# Side-chain replacements in a minibinder for a polymerase/histidinol phosphatase domain protein

The target is a polymerase/histidinol phosphatase N-terminal domain-containing protein from unclassified Nitrospinota.

Target sequence: MTINPKPDNLLSMKLKLDLHTHCIEATGFAKPDIPLARKIIAIVKARGLDGIAITDHAELGQEFAHQLKEIIDHSFPGEIIIIPGQELRRGLDHMVELFLPGNSTFRFLAHPGSSLNPWADQPDGLHGLEIDNGSYFVDKDKVRQLAQRYDLLLLSNSDAHSLSDIGQYYTEISLEELKARAAR

Starting binder sequence: MSRRERIYFEEFIDFLNSELRIAAYLIQKRDENNDDDDDDEYDEAIRSVFLSILEAGERFLRALAA

The predicted pose of the binder on its target:
Amino acid sequence: MTINPKPDNLLSMKLKLDLHTHCIEATGFAKPDIPLARKIIAIVKARGLDGIAITDHAELGQEFAHQLKEIIDHSFPGEIIIIPGQELRRGLDHMVELFLPGNSTFRFLAHPGSSLNPWADQPDGLHGLEIDNGSYFVDKDKVRQLAQRYDLLLLSNSDAHSLSDIGQYYTEISLEELKARAAR
Amino acid sequence: MSRRERIYFEEFIDFLNSELRIAAYLIQKRDENNDDDDDDEYDEAIRSVFLSILEAGERFLRALAA
């Protein structure tokens, strides 16, 4: 019996993803290795998630996220999805970037209208707005209004700074939809 | 202090603690580094974290005065 190739509809499957985590901080600035990967996999699975994005502040670089993804994809294939990314300080806004396969970048505004992320006009290249954030207040009525006006995706994420906070919120979305939104 | 102001203060303190841990880590990495070109990159990153702290502090103080 031949194993069928992975069908295209698996890319369209809705996944439970926490797309805003600070795993460098949450792990105490640990170096990615197999024991850490195993620990992250266990936490992600215990929360019923299919994956997470690692989106620490850009000043810390993206090496941690890429190294952890590489370890998980090669040593623990098929266990969970890791999406590398970063959180940028763009003036008074906090912007999250998700680095998707094929050099696609999905960008969303983190915790809009919080005390630390004052409301700003929608910049070019924005694809989503965070409506639920585990750490900060969000003006949900204004977020819904702007998402409808500008056709932006609504995301729910933990903004976890500890491993125990991972998955407090998550977004149900396919990788195909994230990539399609990033192309707009 | 109102309930809203207390929430803003707690958010600011959590943010500040995170930024200070990041800055301390970057300073340590810069001090361990022997490559002058990498020192400039660390200095720029450290400066960015410090500026973020100042902007958040200014915003918090404005919220208290309002």
């Amino acid at each position: 019996m031949t194993i069928n190739p992975k069908p295209d509809n698996l890319l369209s499957m809705k996944l439970k993803l926490d797309l805003h985590t600070h795993c460098i901080e949450a792990t105490g600035f640990a170096k990615p290795d197999i024991p850490l990967a195993r620990k992250i996999i266990a936490i992600v699975k215990a929360r019923g998630l299919d994956g997470i994005a690692i989106t620490d502040h850009a000043e810390l670089g993206q090496e941690f996220a890429h190294q952890l993804k590489e370890i998980i994809d090669h040593s623990f294939p098929g266990e969970i999805i890791i999406i590398p990314g970063q959180e940028l300080r763009r003036g008074l806004d906090h912007m999250v970037e998700l680095f998707l396969p094929g050099n696609s970048t999905f960008r969303f505004l983190a915790h809009p209208g919080s005390s630390l992320n004052p409301w700003a006009d929608q910049p070019d290249g924005l694809h989503g707005l965070e409506i639920d954030n585990g750490s900060y207040f969000v003006d949900k009525d204004k977020v819904r209004q702007l998402a409808q006006r500008y056709d932006l995706l609504l995301l729910s994420n933990s903004d976890a700074h500890s491993l125990s906070d991972i998955g407090q919120y998550y977004t149900e979305i396919s990788l195909e939809e994230l990539k399609a939104r990033a192309a707009r | 202090m109102s309930r809203r102001e207390r929430i803003y203060f707690e958010e600011f303190i959590d943010f500040l603690n995170s930024e200070l841990r990041i800055a301390a880590y970057l300073i340590q990495k810069r001090d361990e580094n022997n490559d002058d070109d990498d020192d400039d990159e660390y200095d720029e990153a450290i400066r960015s974290v410090f500026l973020s702290i100042l902007e958040a502090g200014e915003r918090f103080l404005r919220a208290l005065a309002a």

All structures and binding changes described here are computational predictions, not experimental observations.

## Tyr25 to Phe

For the binder's Tyr25 to Phe variant, the predicted result is a loss in binding relative to the baseline, the best design so far, which is the starting binder. Both rings, on the first helix, lie against target Phe29 and Leu60. Elsewhere, binder Arg59 stops resting on target Ser115. The hydroxyl appears to matter, though the contacts do not show why.

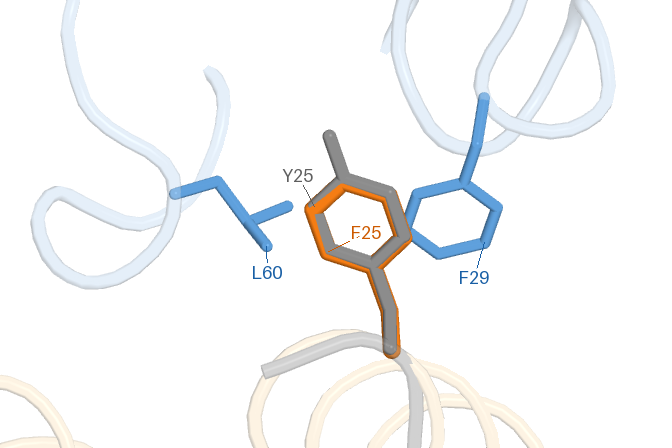
Tyr25 to Phe beside target Phe29 and Leu60, with the old side chain gray, the new one orange and target residues blue. These views use one predicted model apiece and draw its polar contacts as dashes; the text follows the consensus of the predictions, so the two can differ.

## Tyr25 to Leu

Relative to the baseline, Tyr25 to Leu makes the design a much poorer predicted binder. The variant cannot be placed reliably on the target, so its contacts are unknown. Leucine is hydrophobic but lacks a broad, flat ring, which probably suits target Phe29 and Leu60 better.

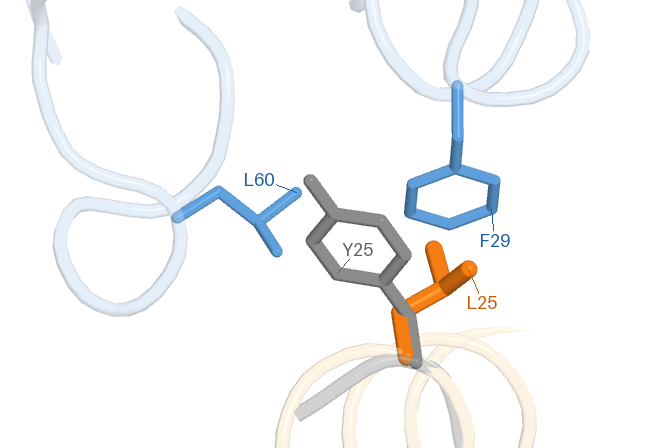
Tyr25 to Leu, overlaid on the baseline pose, with target Phe29 and Leu60.

## Phe15 to Trp, Tyr25 to Asp and Arg59 to Gln

This triple variant is predicted to grip the target far less tightly, and its position is uncertain. In the baseline, Phe15 touches target His94 and Leu116, while Arg59, on the second helix, hydrogen bonds to the backbone of target Ser114 and Ser115. A larger ring at 15, a charge in the hydrophobic site at 25 or a shorter side chain at 59 could each contribute.

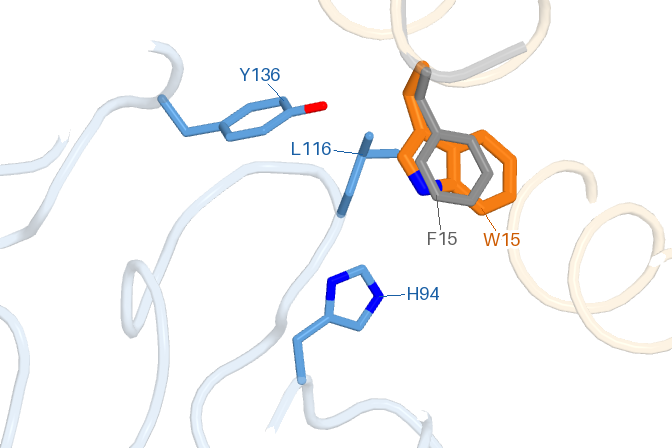
Phe15 to Trp, overlaid on the baseline pose, with target His94, Leu116 and Tyr136.

## Tyr8 to Arg, Phe15 to Tyr and Ser18 to Asp

Together, these replacements give a large predicted loss in binding. No dependable pose emerges. In the baseline, Tyr8 leans on target Ser115 and Ser18 hydrogen bonds to target Glu25. Aspartate might repel that glutamate, but its effect cannot be separated from those of the other two replacements.

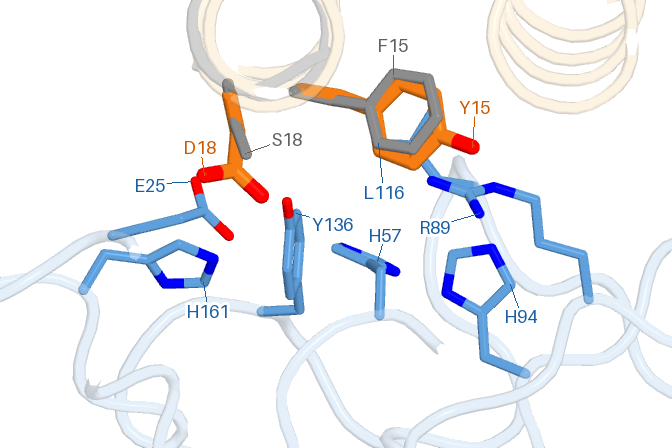
Phe15 to Tyr and Ser18 to Asp, overlaid on the baseline pose, with target residues including Glu25, His94 and Leu116.

## Glu11 to Phe

Glu11 to Phe makes the design a poorer binder in the prediction, with no well-defined placement. On the first helix, Glu11 lies along target Tyr136 and hydrogen bonds to Ser115 and the backbone of Phe137. Phenylalanine cannot make those bonds, which likely outweighs any benefit from having aromatic neighbors.

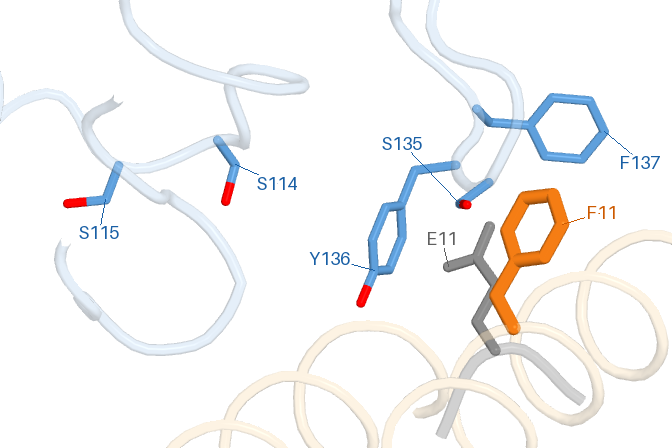
Glu11 to Phe with target Ser115, Tyr136 and Phe137.

## Glu11 to Ile, Arg21 to Met and Ser48 to Asp

This form of the binder is expected to hold the target much less tightly, and its pose is unresolved. Isoleucine cannot supply the hydrogen bonds of Glu11, and methionine cannot keep the salt bridge from Arg21 to target Glu25. Aspartate brings a negative charge to where Ser48 hydrogen bonds to target Glu59. Each is a plausible cost, but none is isolated.

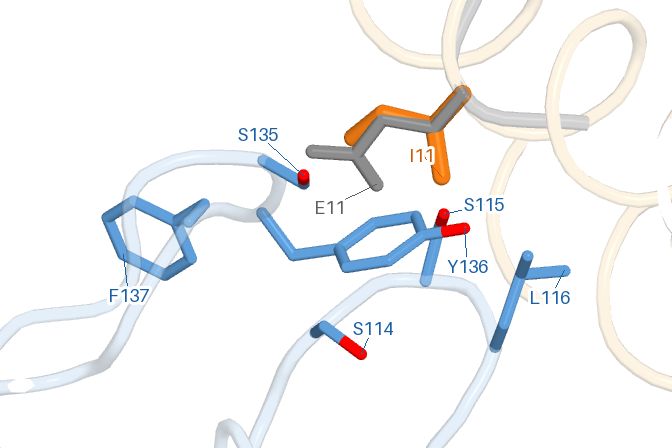
Glu11 to Ile, overlaid on the baseline pose, with target Ser115, Tyr136 and Phe137.

## Glu11 to His

For Glu11 to His, the computed result is a loss relative to the baseline, again without a trustworthy pose. Histidine can hydrogen bond, so polarity alone seems insufficient. The reach and charge of glutamate probably suit the loop around target Tyr136 and Phe137 better than either ring does.

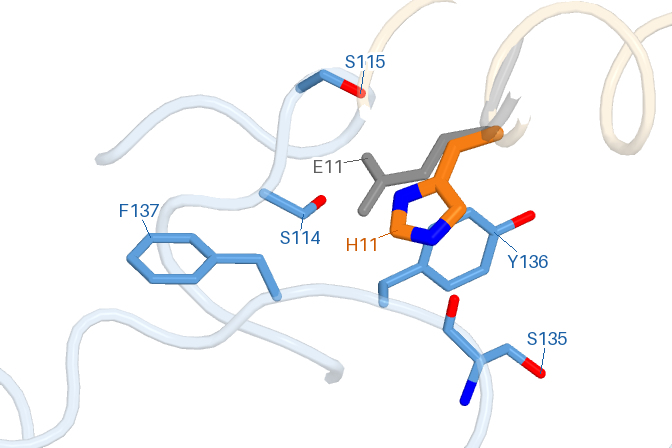
Glu11 to His, overlaid on the baseline pose, with target Ser115, Tyr136 and Phe137.

## Arg59 to Met

Arg59 to Met makes the design a better predicted binder and becomes the baseline. Methionine keeps the contact with target Pro118 but gives up those with Ser114 and Ser115, and binder Glu55 leaves target Leu92. These losses do not explain a gain. Possibly, in this pose, arginine's hydrogen bonds do not repay the cost of partly shielding its charge from water.

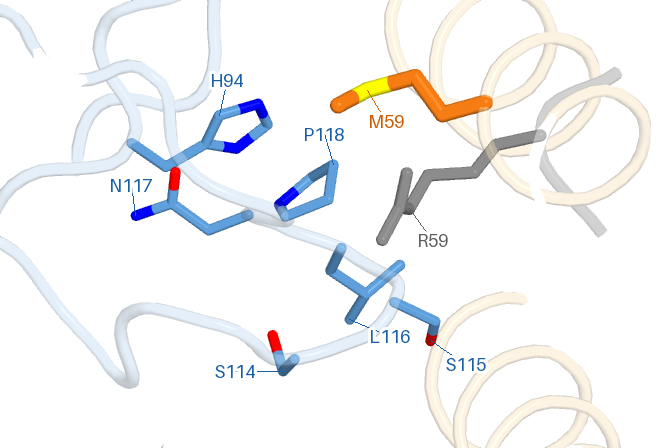
Arg59 to Met with target Ser114, Ser115 and Pro118.

## Ser52 to Leu

The Ser52 to Leu form is predicted to grip the target far less tightly, and where it sits is unclear. In the current baseline, Ser52 on the second helix only grazes target Arg89. A bulky, nonpolar leucine may crowd that charged neighbor, so a faint contact need not mean spare room.

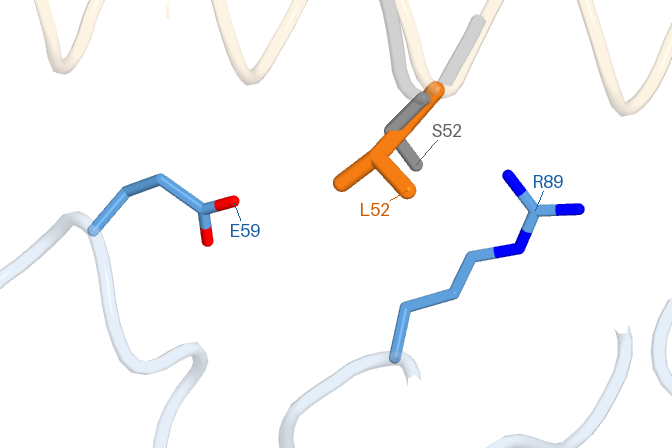
Ser52 to Leu with target Glu59 and Arg89.

## Ser18 to Arg

For Ser18 to Arg, the predicted result is a gain in binding, and this variant becomes the baseline, retaining Met59. Serine hydrogen bonds to target Glu25, whereas the longer arginine hydrogen bonds to Tyr136 and lies against His161. Binder Glu55 regains target Leu92, while binder Arg21 loses its salt bridge to Glu25. The new contacts appear to be worth more than the old ones.

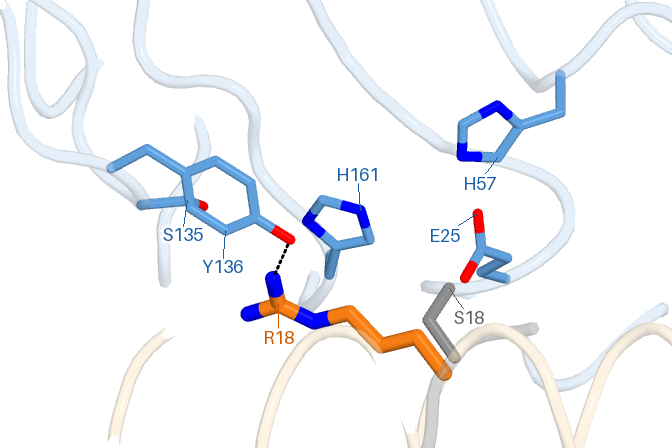
Ser18 to Arg with target Glu25, Tyr136 and His161.

## Arg18 to Met

Arg18 to Met turns the baseline into a much poorer binder in the calculation. Methionine still touches target His161, but the hydrogen bond to Tyr136 is gone. This suggests that length alone is not enough and that arginine's charged, hydrogen-bonding tip matters.

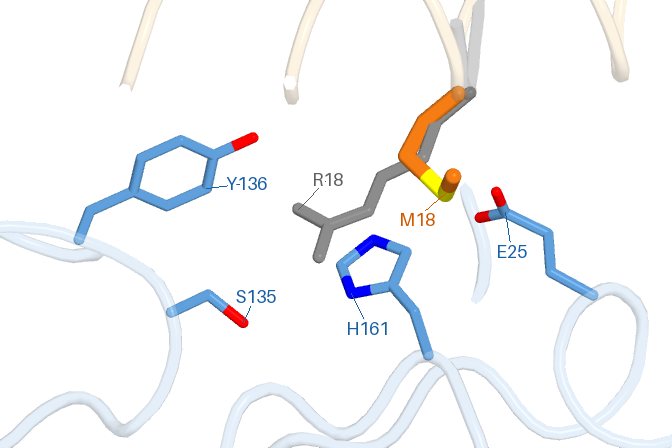
Arg18 to Met with target Tyr136 and His161.

## Glu11 to Ala, Glu19 to Asp and Leu26 to Ile

This variant is predicted to hold the target much less tightly. Ala11 loses glutamate's contacts with target Tyr136 and Phe137. Asp19 preserves the salt bridge to target Arg89, and Ile26 keeps Leu60 while adding Glu59.

Elsewhere, binder Arg18 gains a hydrogen bond to target His161, Ser52 loses one to Arg89, and Glu55 trades Leu92 for Arg90 and the Gly91 backbone. Earlier results make Ala11 a suspect, but the combination cannot establish that.

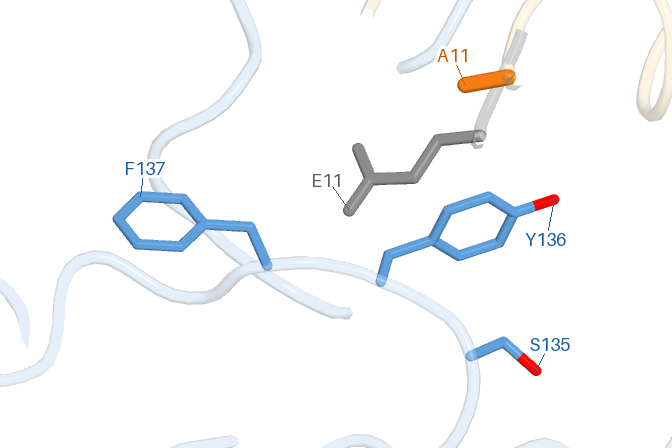
Glu11 to Ala with target Ser135, Tyr136 and Phe137.

## Arg4 to Phe

For Arg4 to Phe, predicted binding is about level with the baseline, which keeps Arg4. Near the start of the first helix, arginine touches target Phe137, whereas phenylalanine finds no lasting partner. This peripheral contact seems to contribute little.

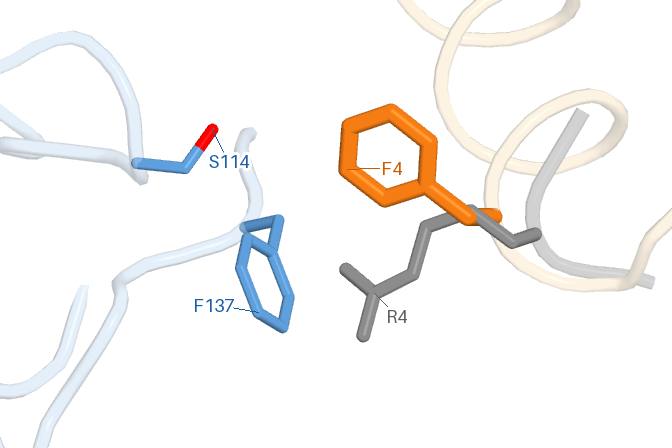
Arg4 to Phe with target Ser114 and Phe137.

## Ala45 to Tyr

Ala45 to Tyr makes the design a poorer predicted binder. Both side chains sit against target Glu59 from the second helix, so the contacts leave the loss unexplained. The large ring gains no new partner and may fit less comfortably than a methyl group.

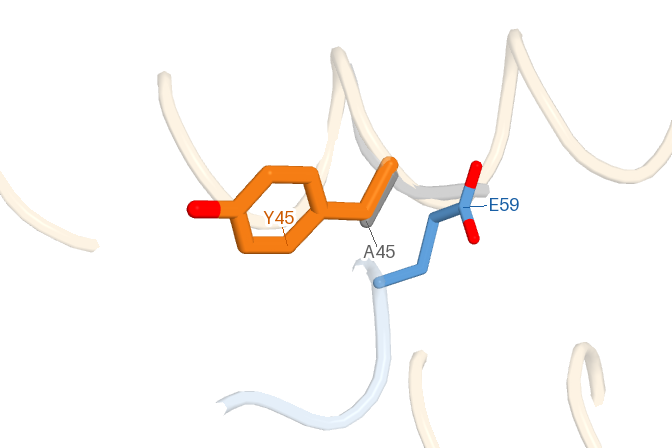
Ala45 to Tyr with target Glu59.

## Arg18 to Tyr

The Arg18 to Tyr form has a far weaker modelled grip and no reliable placement. Tyrosine can donate a hydrogen bond, but it is rigid and uncharged. Taken with the serine and methionine results, this suggests that the site by target Tyr136 and His161 favors a long, flexible side chain with a positive tip.

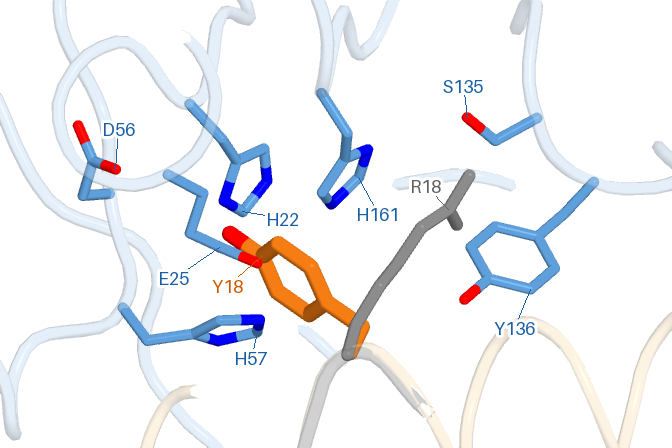
Arg18 to Tyr, overlaid on the baseline pose, with target residues including Glu25, Tyr136 and His161.

## Ile22 to Leu

For Ile22 to Leu, the computed result is a loss in binding. Isoleucine, on the first helix, nestles against target Glu25, His57 and Leu60. Leucine no longer touches Glu25, and binder Leu26 loses its contact with Leu60. The two side chains are isomers, so the position of the branch probably determines the fit.

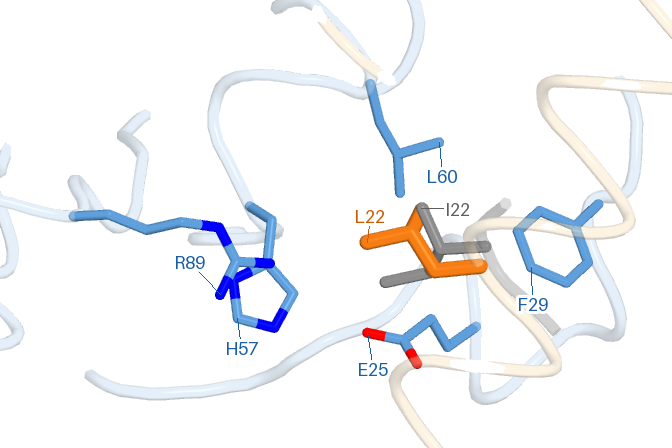
Ile22 to Leu with target Glu25, His57 and Leu60.

## Glu19 to Arg, Ile53 to Met and Met59 to Arg

Together, these replacements make a better predicted binder, which becomes the baseline. The pose shifts. Glu19 forms a salt bridge with target Arg89, whereas Arg19 forms one with Glu59 and hydrogen bonds to His57, despite lying near the like charge of Arg89. Neither residue at 53 has a persistent target contact.

Met59 has no stable partner in the preceding baseline, but the restored Arg59 hydrogen bonds to the backbone of target Leu92, forms a salt bridge with Asp93 and touches Leu116. These differ from its original partners, which may explain why arginine can now be accommodated.

Binder Phe15 also regains target His94, Arg18 adds a hydrogen bond to His161, and Ser48 takes over from Ser52 in hydrogen bonding to Arg89. No single replacement can be credited with the gain.

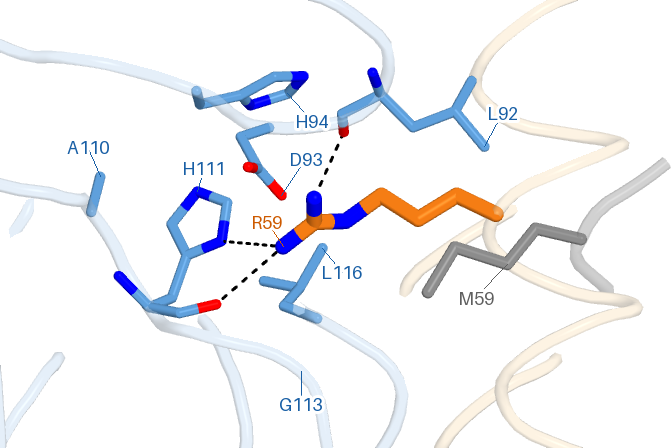
Met59 to Arg with target Leu92, Asp93 and Leu116.

## Phe12 to Asn

The Phe12 to Asn form is predicted to grip the target less tightly. Neither residue makes sustained contact with the target, although binder Arg62 loses its contact with target Leu92. The effect is presumably indirect: asparagine is a poor helix former, and the lost ring may help support the binder's fold.

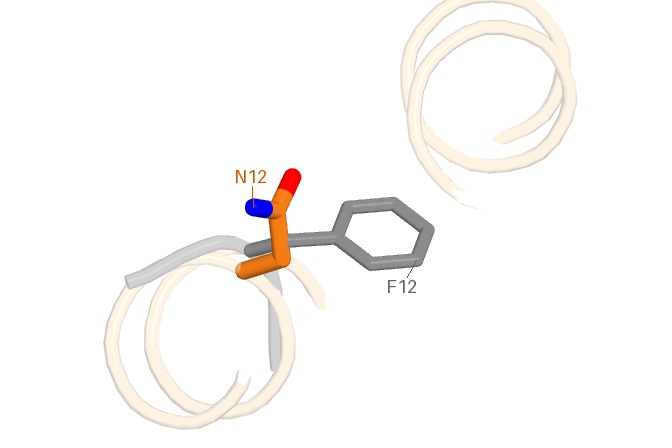
Phe12 to Asn, with no target residue close enough to be drawn.

## The resulting design

The best design overall carries Ser18 to Arg, Glu19 to Arg and Ile53 to Met, with position 59 back at its original arginine. It is predicted to bind far better than the starting binder, and its interface is modelled with confidence.

Final binder sequence: MSRRERIYFEEFIDFLNRRLRIAAYLIQKRDENNDDDDDDEYDEAIRSVFLSMLEAGERFLRALAA

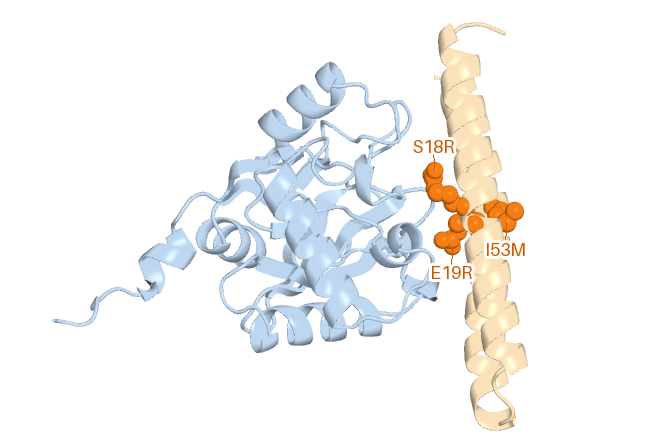
The final complex, with the target pale blue, the binder pale orange and side chains that differ from the start as orange spheres.

## What the predictions favor for this target

On the first helix, the predictions favor Glu11 against the target's Tyr136 and Phe137 loop, and a long, positive hydrogen-bond donor, Arg18, reaching Tyr136 and His161. The hydrophobic patch at target Phe29 and Leu60 is best served by the branching of Ile22 and the hydroxyl-bearing ring of Tyr25. Phe15 covers target His94, though it is never varied alone.

On the second helix, small side chains suit positions 45 and 52, beside target Glu59 and Arg89. Ser48 hydrogen bonds to both, binder Glu55 pairs with Arg89, and binder Glu55, Glu58 and Arg62 rest against target Leu92. Arg19 and Arg59 complement target Glu59 and Asp93, but their support comes only as a combination with Met53 in a shifted pose.

The predictions argue against Phe or His at 11, Met or Tyr at 18, added bulk at 45 or 52, and even the conservative replacements tried at 22 and 25. They also favor keeping Phe12, which seems to matter without touching the target.